Nanobody design against the ribonuclease P protein component from the Patescibacteria group

Target sequence: MLTRVNRLTGTGNFDRVKEEGSLFQSESFAIAILLREDEEPSRFGFIVSNKISKRANIRNKIKRILREAVKANLPELKSGFDVIFLVKKVALARQTKDIMNEVSVVFKKADLFK

Starting nanobody (VHH) sequence: DVQLVESGGGLVQPGGSLRLSCAASGRTDSIASTGWFRQAPGKAREFVVAIDLNGDTKDAVSLEGRFTISRDNAKNTVYLQINSLRPEDTAVYYCASLKRVLDEDEYKESDFDYWGQGTLVTVSS

Computed backbone of the complex, before any changes:
Amino acid sequence: MLTRVNRLTGTGNFDRVKEEGSLFQSESFAIAILLREDEEPSRFGFIVSNKISKRANIRNKIKRILREAVKANLPELKSGFDVIFLVKKVALARQTKDIMNEVSVVFKKADLFK
Amino acid sequence: DVQLVESGGGLVQPGGSLRLSCAASGRTDSIASTGWFRQAPGKAREFVVAIDLNGDTKDAVSLEGRFTISRDNAKNTVYLQINSLRPEDTAVYYCASLKRVLDEDEYKESDFDYWGQGTLVTVSS
């Protein structure tokens, strides 16, 4: 589970990242990233729409996998970003290890590593 | 910076079919949705169909399902399959892409960030 300082909260913050952020694609999800004008810890949000699955336990499982992937990379990540994960239907068919590998790859593509 | 190039337009007989292609280049990873618009002679440009990040599609109800969008991510190409062509389908067809993630079910021309030059489809009567 991510600590509170690394959690993106608030509808306005999510909307800003969706509207102003830069998209980077993976097979199981996309990320939208937005650089803030501060040096505070980066914040991460996770969106799994009901269109992906109507079952809350399924949606929560995917969010948990992504949170663990973020946590695993966090010591090596830059500060000052707001990041949202936009989960795709393909995620339902992917193994946990594959989703976690995708997170590291997309973070590298988006230049989020120190 | 995304560049879009349409191809596949031409002259077809009524009742025929045609497949248009939209090849994207540049920063294609930034594309959230791709859509097709068309402009018939003397008319405003109108929405035809679009496909989003998840592959979910939205088409204009008035087109009666004759227009199908698909995507080949490996080729960065989006296709428009047009079936049962009618003379009123004669138009310049435009590919357009949108970098914002929209929460709405309705696509407007003003939502789209990048546009191709268009390809002409003529259906002879």
């Amino acid at each position: 589970m991510l600590t509170r300082v690394n959690r993106l909260t608030g509808t306005g913050n999510f909307d800003r990242v969706k509207e102003e952020g830069s998209l980077f694609q993976s097979e199981s999800f996309a990320i939208a990233i937005l650089l803030r004008e501060d040096e505070e810890p980066s914040r991460f949000g996770f969106i799994v729409s009901n269109k992906i699955s109507k079952r809350a336990n399924i949606r929560n499982k995917i969010k948990r996998i992504l949170r663990e992937a973020v946590k695993a990379n966090l010591p090596e990540l830059k500060s000052g970003f707001d990041v949202i994960f936009l989960v795709k239907k393909v995620a339902l068919a992917r193994q946990t290890k594959d989703i976690m590998n995708e997170v590291s790859v997309v973070f590298k593509k988006a230049d989020l590593f120190k | 910076d995304v560049q879009l190039v349409e191809s596949g337009g031409g002259l077809v007989q009524p009742g025929g079919s045609l497949r248009l292609s939209c090849a994207a280049s540049g920063r294609t990873d930034s594309i959230a949705s791709t859509g097709w618009f068309r402009q018939a002679p003397g008319k405003a440009r109108e929405f035809v169909v679009a496909i989003d990040l998840n592959g979910d599609t939205k088409d204009a109800v008035s087109l009666e399902g004759r227009f199908t969008i698909s995507r080949d991510n490996a080729k960065n190409t989006v296709y428009l399959q047009i079936n049962s062509l009618r003379p009123e389908d004669t138009a310049v067809y435009y590919c357009a892409s949108l970098k914002r993630v929209l929460d709405e079910d309705e696509y407007k021309e003003s939502d789209f960030d990048y546009w191709g030059q268009g390809t002409l489809v003529t259906v002879s009567s």

The site on this ribonuclease P protein spanned helical residues Asp15, Lys18, Glu19, Lys51, Ile52 and Lys109, strand residues Ser22 to Gln25, Leu86 and Val87, and loop residue Lys88. Numbering is sequential along each chain, with no antibody scheme. All structures and outcomes here were computed, so they are plausible predictions that no experiment has checked.

At the start, the binder's CDR1 (Arg27, Asp29 and Ile31) lay along target Leu23 to Gln25. CDR2 met target Lys88 and Lys89, and CDR3 reached target Leu23 and Lys18. Each round altered the template, meaning the best design so far, and was compared with it.

The first round changed binder Asp56 to Ser in CDR2, and the design ranked lower. Aspartate had formed a salt bridge with target Lys89, whereas the serine variant could not be placed reliably. Serine probably had neither the charge nor the bulk to engage the nearby lysines.

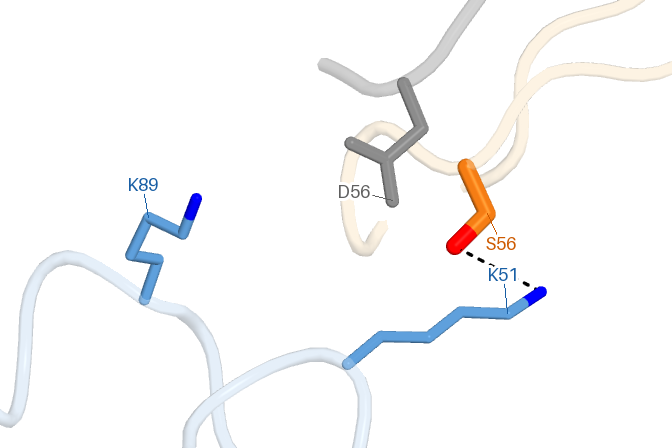
Asp56 to Ser near target Lys51 and Lys89, with the old side chain gray, the new one orange and target residues blue. Throughout, dashed lines are the polar contacts of just the one model drawn; some don't hold up in repeat predictions, and the text doesn't count them.

With binder Gly55 changed to Asp, predicted affinity was higher, and this became the template. Neither residue touched the target consistently, although binder Arg100 now rested against target Glu19. Aspartate may have restrained CDR2 or suited the lysine-rich surface, but no direct contact showed this.

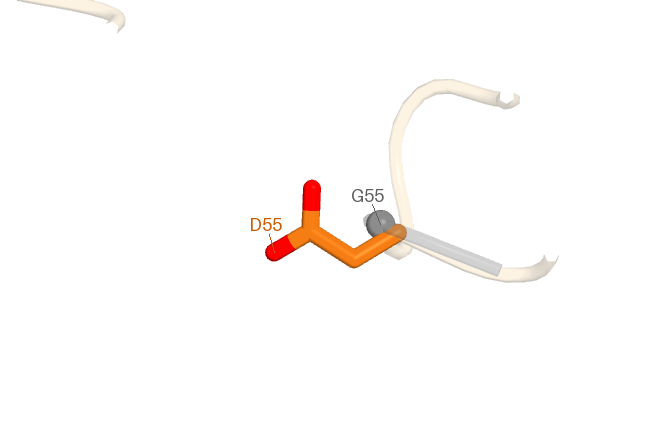
Gly55 to Asp, with no target residue close enough to draw.

Changing Glu104 to Lys in the binder's CDR3 improved the modelled interface, and the substitution was carried forward. The position made no lasting contact with either charge, so the contacts left the gain unexplained.

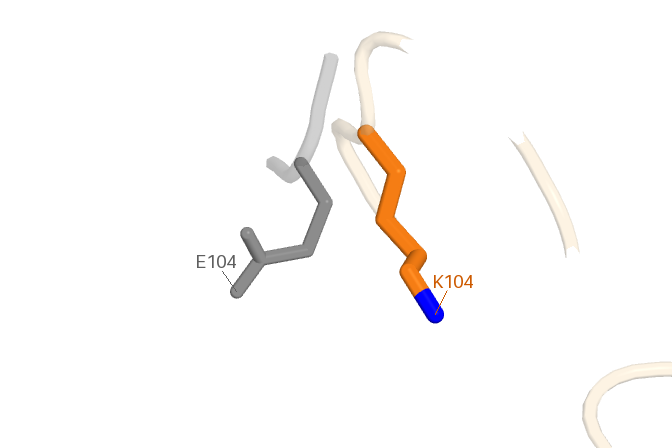
Glu104 to Lys, with no target residue in range.

Binder Asn54 to Asp scored below the template. Asparagine had hydrogen-bonded to the backbone of target Val87 and Lys89, but aspartate only grazed that region, perhaps because a carboxylate cannot donate a hydrogen bond to a carbonyl. Binder Leu53 gained contact with target Ala30, while binder Arg27 lost its bond to the target Leu23 backbone.

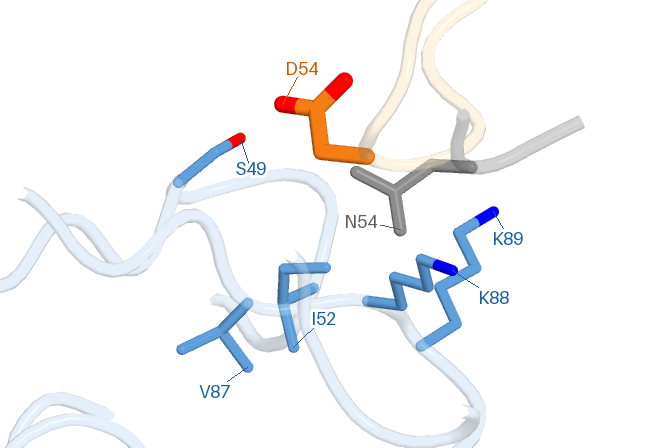
Asn54 to Asp among target Ser49, Ile52, Val87, Lys88 and Lys89.

Next came Ile31 to Gly in the binder's CDR1, which was predicted to bind far more weakly. The isoleucine's backbone had hydrogen-bonded to target Gln25, and with glycine the model found no dependable arrangement. Glycine retains those backbone atoms, so the isoleucine side chain probably helped hold the loop in shape.

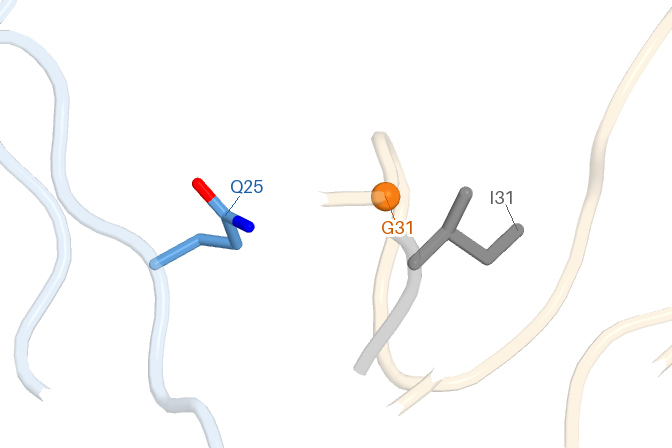
Ile31 to Gly beside target Gln25.

Substituting binder Lys99 to Trp in CDR3 lowered predicted affinity. Lysine had only brushed target Leu23, while tryptophan lay against target Glu20. Placing a large hydrophobic ring by an acidic residue, and giving up a positive charge, may have been a poor exchange.

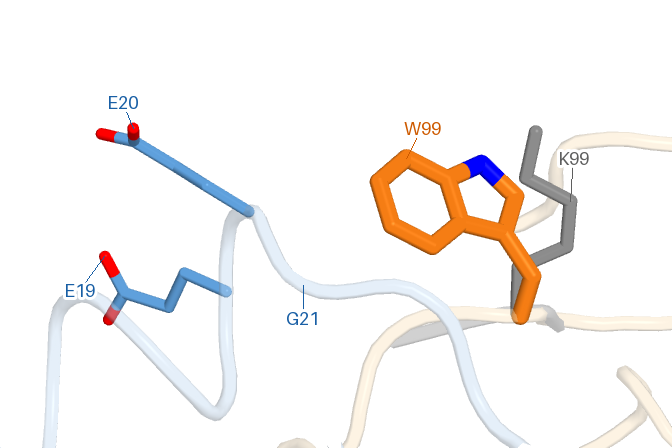
Lys99 to Trp near target Glu19, Glu20 and Gly21.

When binder Asp29 was changed to Ser, the modelled interface deteriorated sharply. Serine kept the backbone hydrogen bond and packing with target Gln25 but lost the salt bridge to target Lys109. Binder Arg27 also let go of the target Leu23 backbone, and new contacts from binder Leu53 to target Leu23 and Ala30 did not compensate. The charge pair likely anchored CDR1.

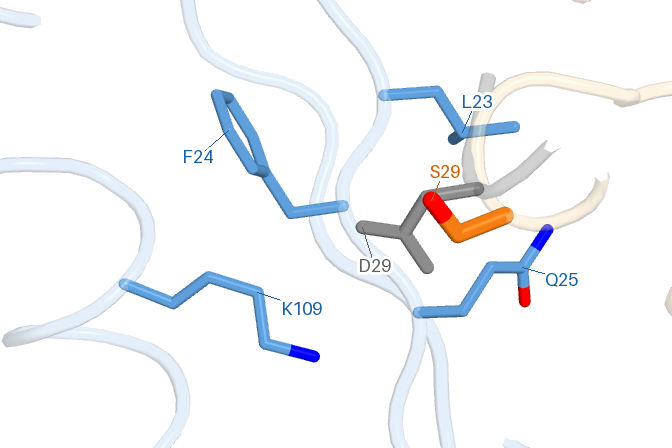
Asp29 to Ser with target Leu23, Phe24, Gln25 and Lys109.

A round combining binder Asn54 to Gly and Val101 to Leu ranked about level, leaving the template in place. Glycine gave up the bonds to target Val87 and Lys89. Valine had packed against target Lys18, and leucine added a backbone hydrogen bond there while reaching target Leu23, Ala32 and Leu86. Binder Leu102 and Asp103 gained contacts too, but CDR1 loosened, losing its salt bridge to target Lys109. Gains and losses may have cancelled, though neither substitution was tested alone.

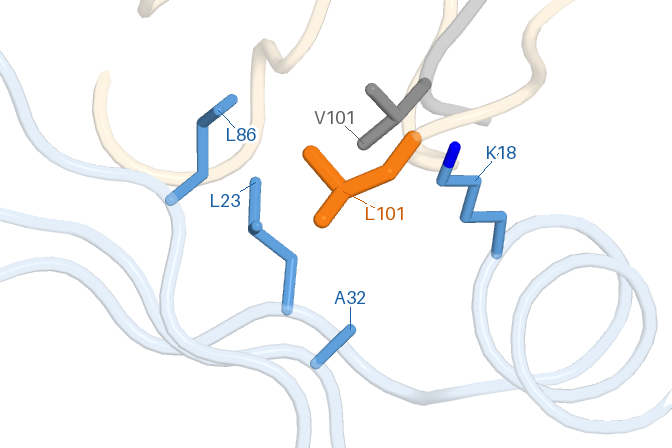
Val101 to Leu with target Lys18, Leu23, Ala32 and Leu86.

Binder Arg100 to Trp left predicted affinity essentially unchanged and was not kept. Arginine had lain against target Glu19, whereas tryptophan settled on target Lys18, Ala32, Ile84 and Leu86. Binder Lys99 bonded to the backbone of target Glu19 and Gly21, and binder Asp103 paired with target Lys18. However, binder Asn54 and Val101 lost contacts, suggesting an even trade.

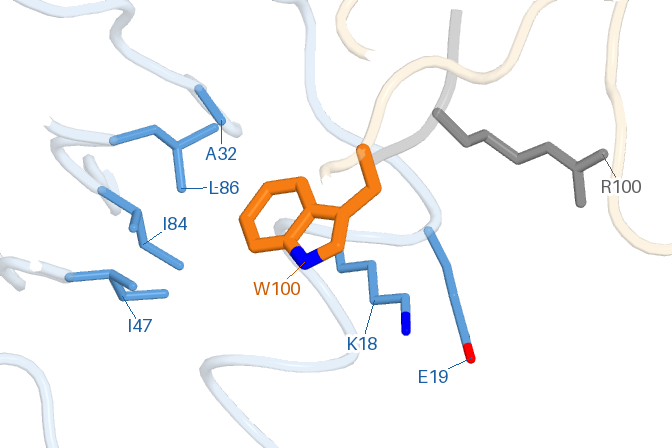
Arg100 to Trp with target Lys18, Glu19, Ala32, Ile84 and Leu86.

At the same position, Arg100 to Leu ranked far lower. Leucine left target Glu19 for target Lys18, which binder Val101 no longer touched, while binder Asn54 picked up packing on target Lys89. Leucine apparently offered neither arginine's charge nor tryptophan's reach into the hydrophobic patch.

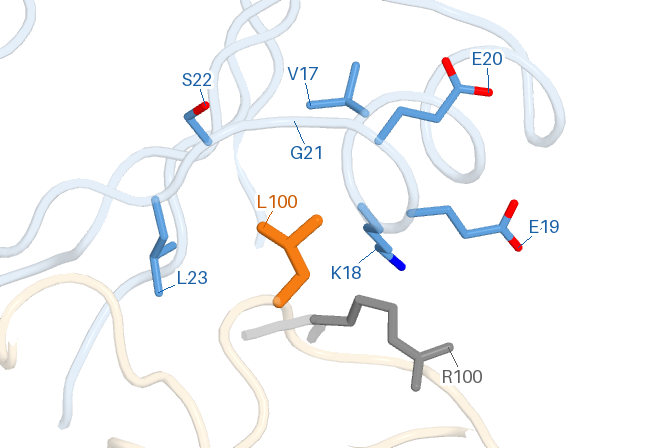
Arg100 to Leu along target Val17 to Leu23.

Binder Ile31 to Trp was predicted to bind more weakly. The backbone hydrogen bond to target Gln25 survived, and the ring added no contact. Together with the glycine result, this suggested that the loop preferred a medium-sized side chain here.

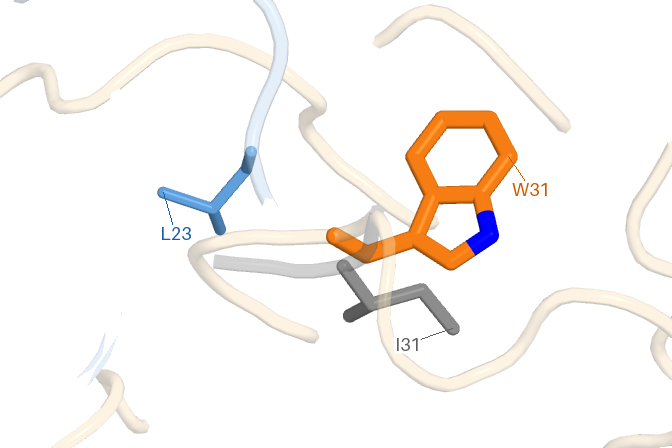
Ile31 to Trp near target Leu23.

Pairing binder Val101 to Trp with Asp103 to Gln gave a design that scored below the template. Tryptophan kept valine's packing on target Lys18, bonded to its backbone, and reached target Ile47, Ile84 and Leu86. Glutamine hydrogen-bonded to that lysine, where the template's aspartate had no stable contact. Yet binder Arg27 lost its bond to target Leu23, and binder Asp29 its packing on target Gln25. CDR3 may have gained at CDR1's expense, but the cost could not be assigned to either substitution.

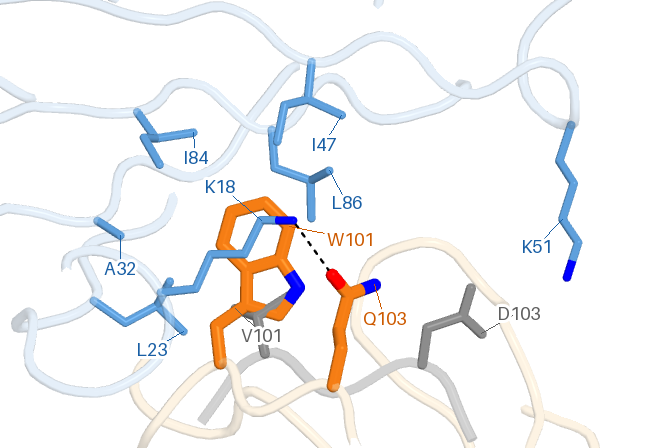
Val101 to Trp and Asp103 to Gln with target Lys18, Leu23, Ile47, Lys51, Ile84 and Leu86.

The modelled interface was no better or worse after binder Lys58 to Arg in CDR2, so the template stayed. Both side chains placed a positive charge near target Lys51, presumably preserving any repulsion.

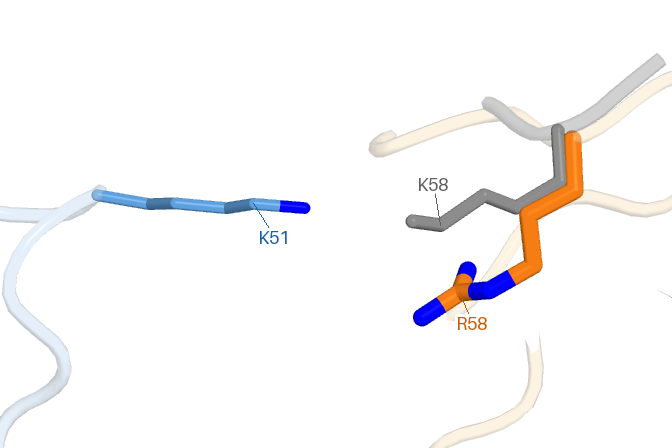
Lys58 to Arg beside target Lys51.

Changing binder Leu53 to Ala made predicted affinity much lower. Leucine had lightly touched target Leu23, Gln25, Ala30 and Lys88, and alanine kept only the glancing contact with Lys88. Leucine may have filled space between the proteins or supported CDR2, a role its faint contacts understated.

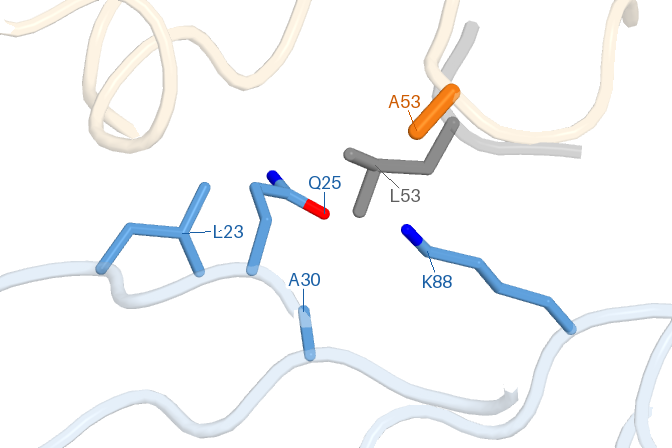
Leu53 to Ala with target Leu23, Gln25, Ala30 and Lys88.

Binder Asn54 to Trp together with Asp56 to Phe ranked higher and became the template. Tryptophan, which can donate a hydrogen bond as asparagine does, kept the bond to the target Val87 backbone and added packing on target Ile52 and Leu86. Phenylalanine lay against target Lys51, whose long hydrocarbon stem can support a ring. Burying this surface seemingly outweighed losing the hydrogen bond and salt bridge to target Lys89, although the credit belonged to the pair.

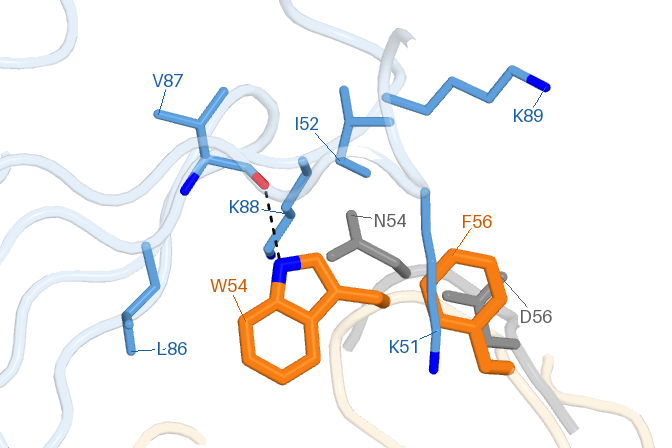
Asn54 to Trp and Asp56 to Phe with target Lys51, Ile52, Leu86, Val87, Lys88 and Lys89.

Ser33 to Ala in the binder's CDR1 scored level with the template and was set aside. Neither small side chain engaged the target.

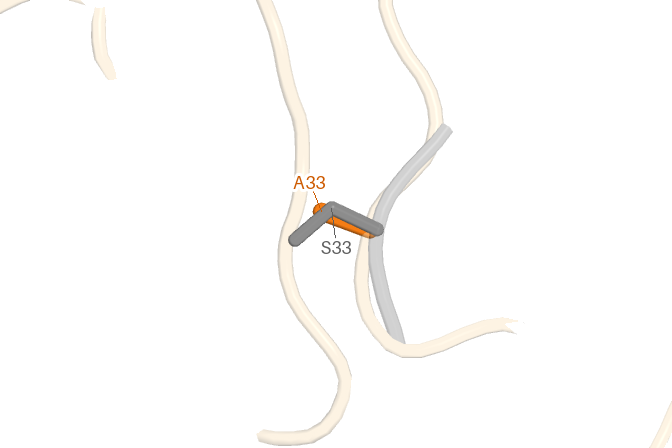
Ser33 to Ala, with no target residue near enough to show.

With Asp111 to Tyr in the binder's CDR3, the design was predicted to bind more tightly, and it became the template. Neither residue made steady target contact, but binder Asp103 regained its salt bridge with target Lys18, despite also approaching the like-charged target Asp15. Tyrosine may have acted indirectly by reshaping the loop.

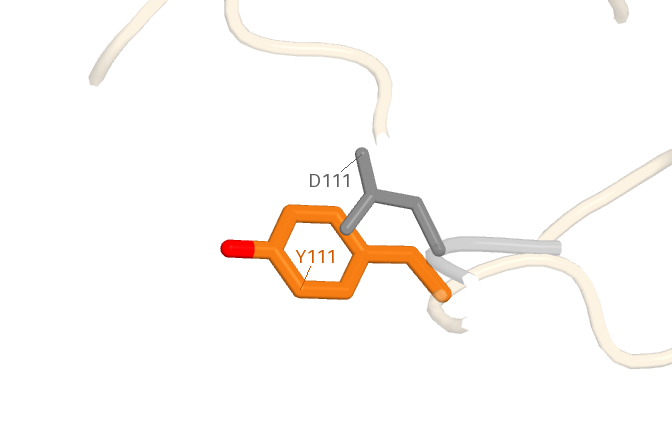
Asp111 to Tyr, with no target residue in range.

Binder Ser33 to Ala, tried on this new template, again ranked about the same and was not kept. The position still made no lasting contact. Binder Arg27 and Trp54 lost packing on target Phe24 and Ile52, respectively, at no evident cost.

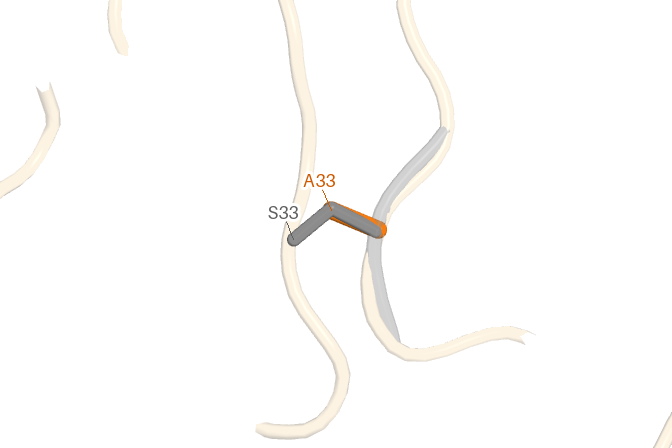
Ser33 to Ala on the Tyr111 template, with no target residue close enough to draw.

The best design carried Asn54 to Trp, Gly55 to Asp, Asp56 to Phe, Glu104 to Lys and Asp111 to Tyr. It ranked far above the start, and its interface was modelled with confidence.

Final nanobody sequence: DVQLVESGGGLVQPGGSLRLSCAASGRTDSIASTGWFRQAPGKAREFVVAIDLWDFTKDAVSLEGRFTISRDNAKNTVYLQINSLRPEDTAVYYCASLKRVLDKDEYKESYFDYWGQGTLVTVSS

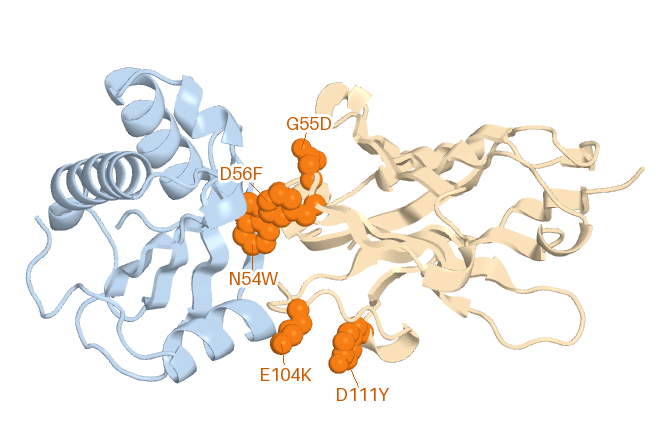
The final complex, with the target pale blue, the binder pale orange and side chains that differ from the start as orange spheres.

Against this target, the predictions favor a CDR1 held along target Leu23 to Gln25, with binder Arg27 bonding to the backbone, Asp29 pairing with target Lys109, and a medium-sized hydrophobic residue such as Ile31. In CDR2 they favor Leu53 against target Leu86, plus the aromatic pair Trp54 and Phe56 covering target Lys51, Ile52 and Leu86 while keeping a hydrogen bond to target Val87. In CDR3 they favor a large side chain at 100 (Arg or Trp), Val101 against target Lys18 and Leu23, and Asp103 paired with that lysine. Binder Asp55, Lys104 and Tyr111 were also favored, without steady contacts of their own.

The predictions argue against shrinking binder residues 29, 31, 53 or 56, and against Asp at 54, Leu at 100, or Trp at 31 or 99. Extra CDR3 contacts brought no predicted gain when CDR1 or CDR2 lost their hold at the same time.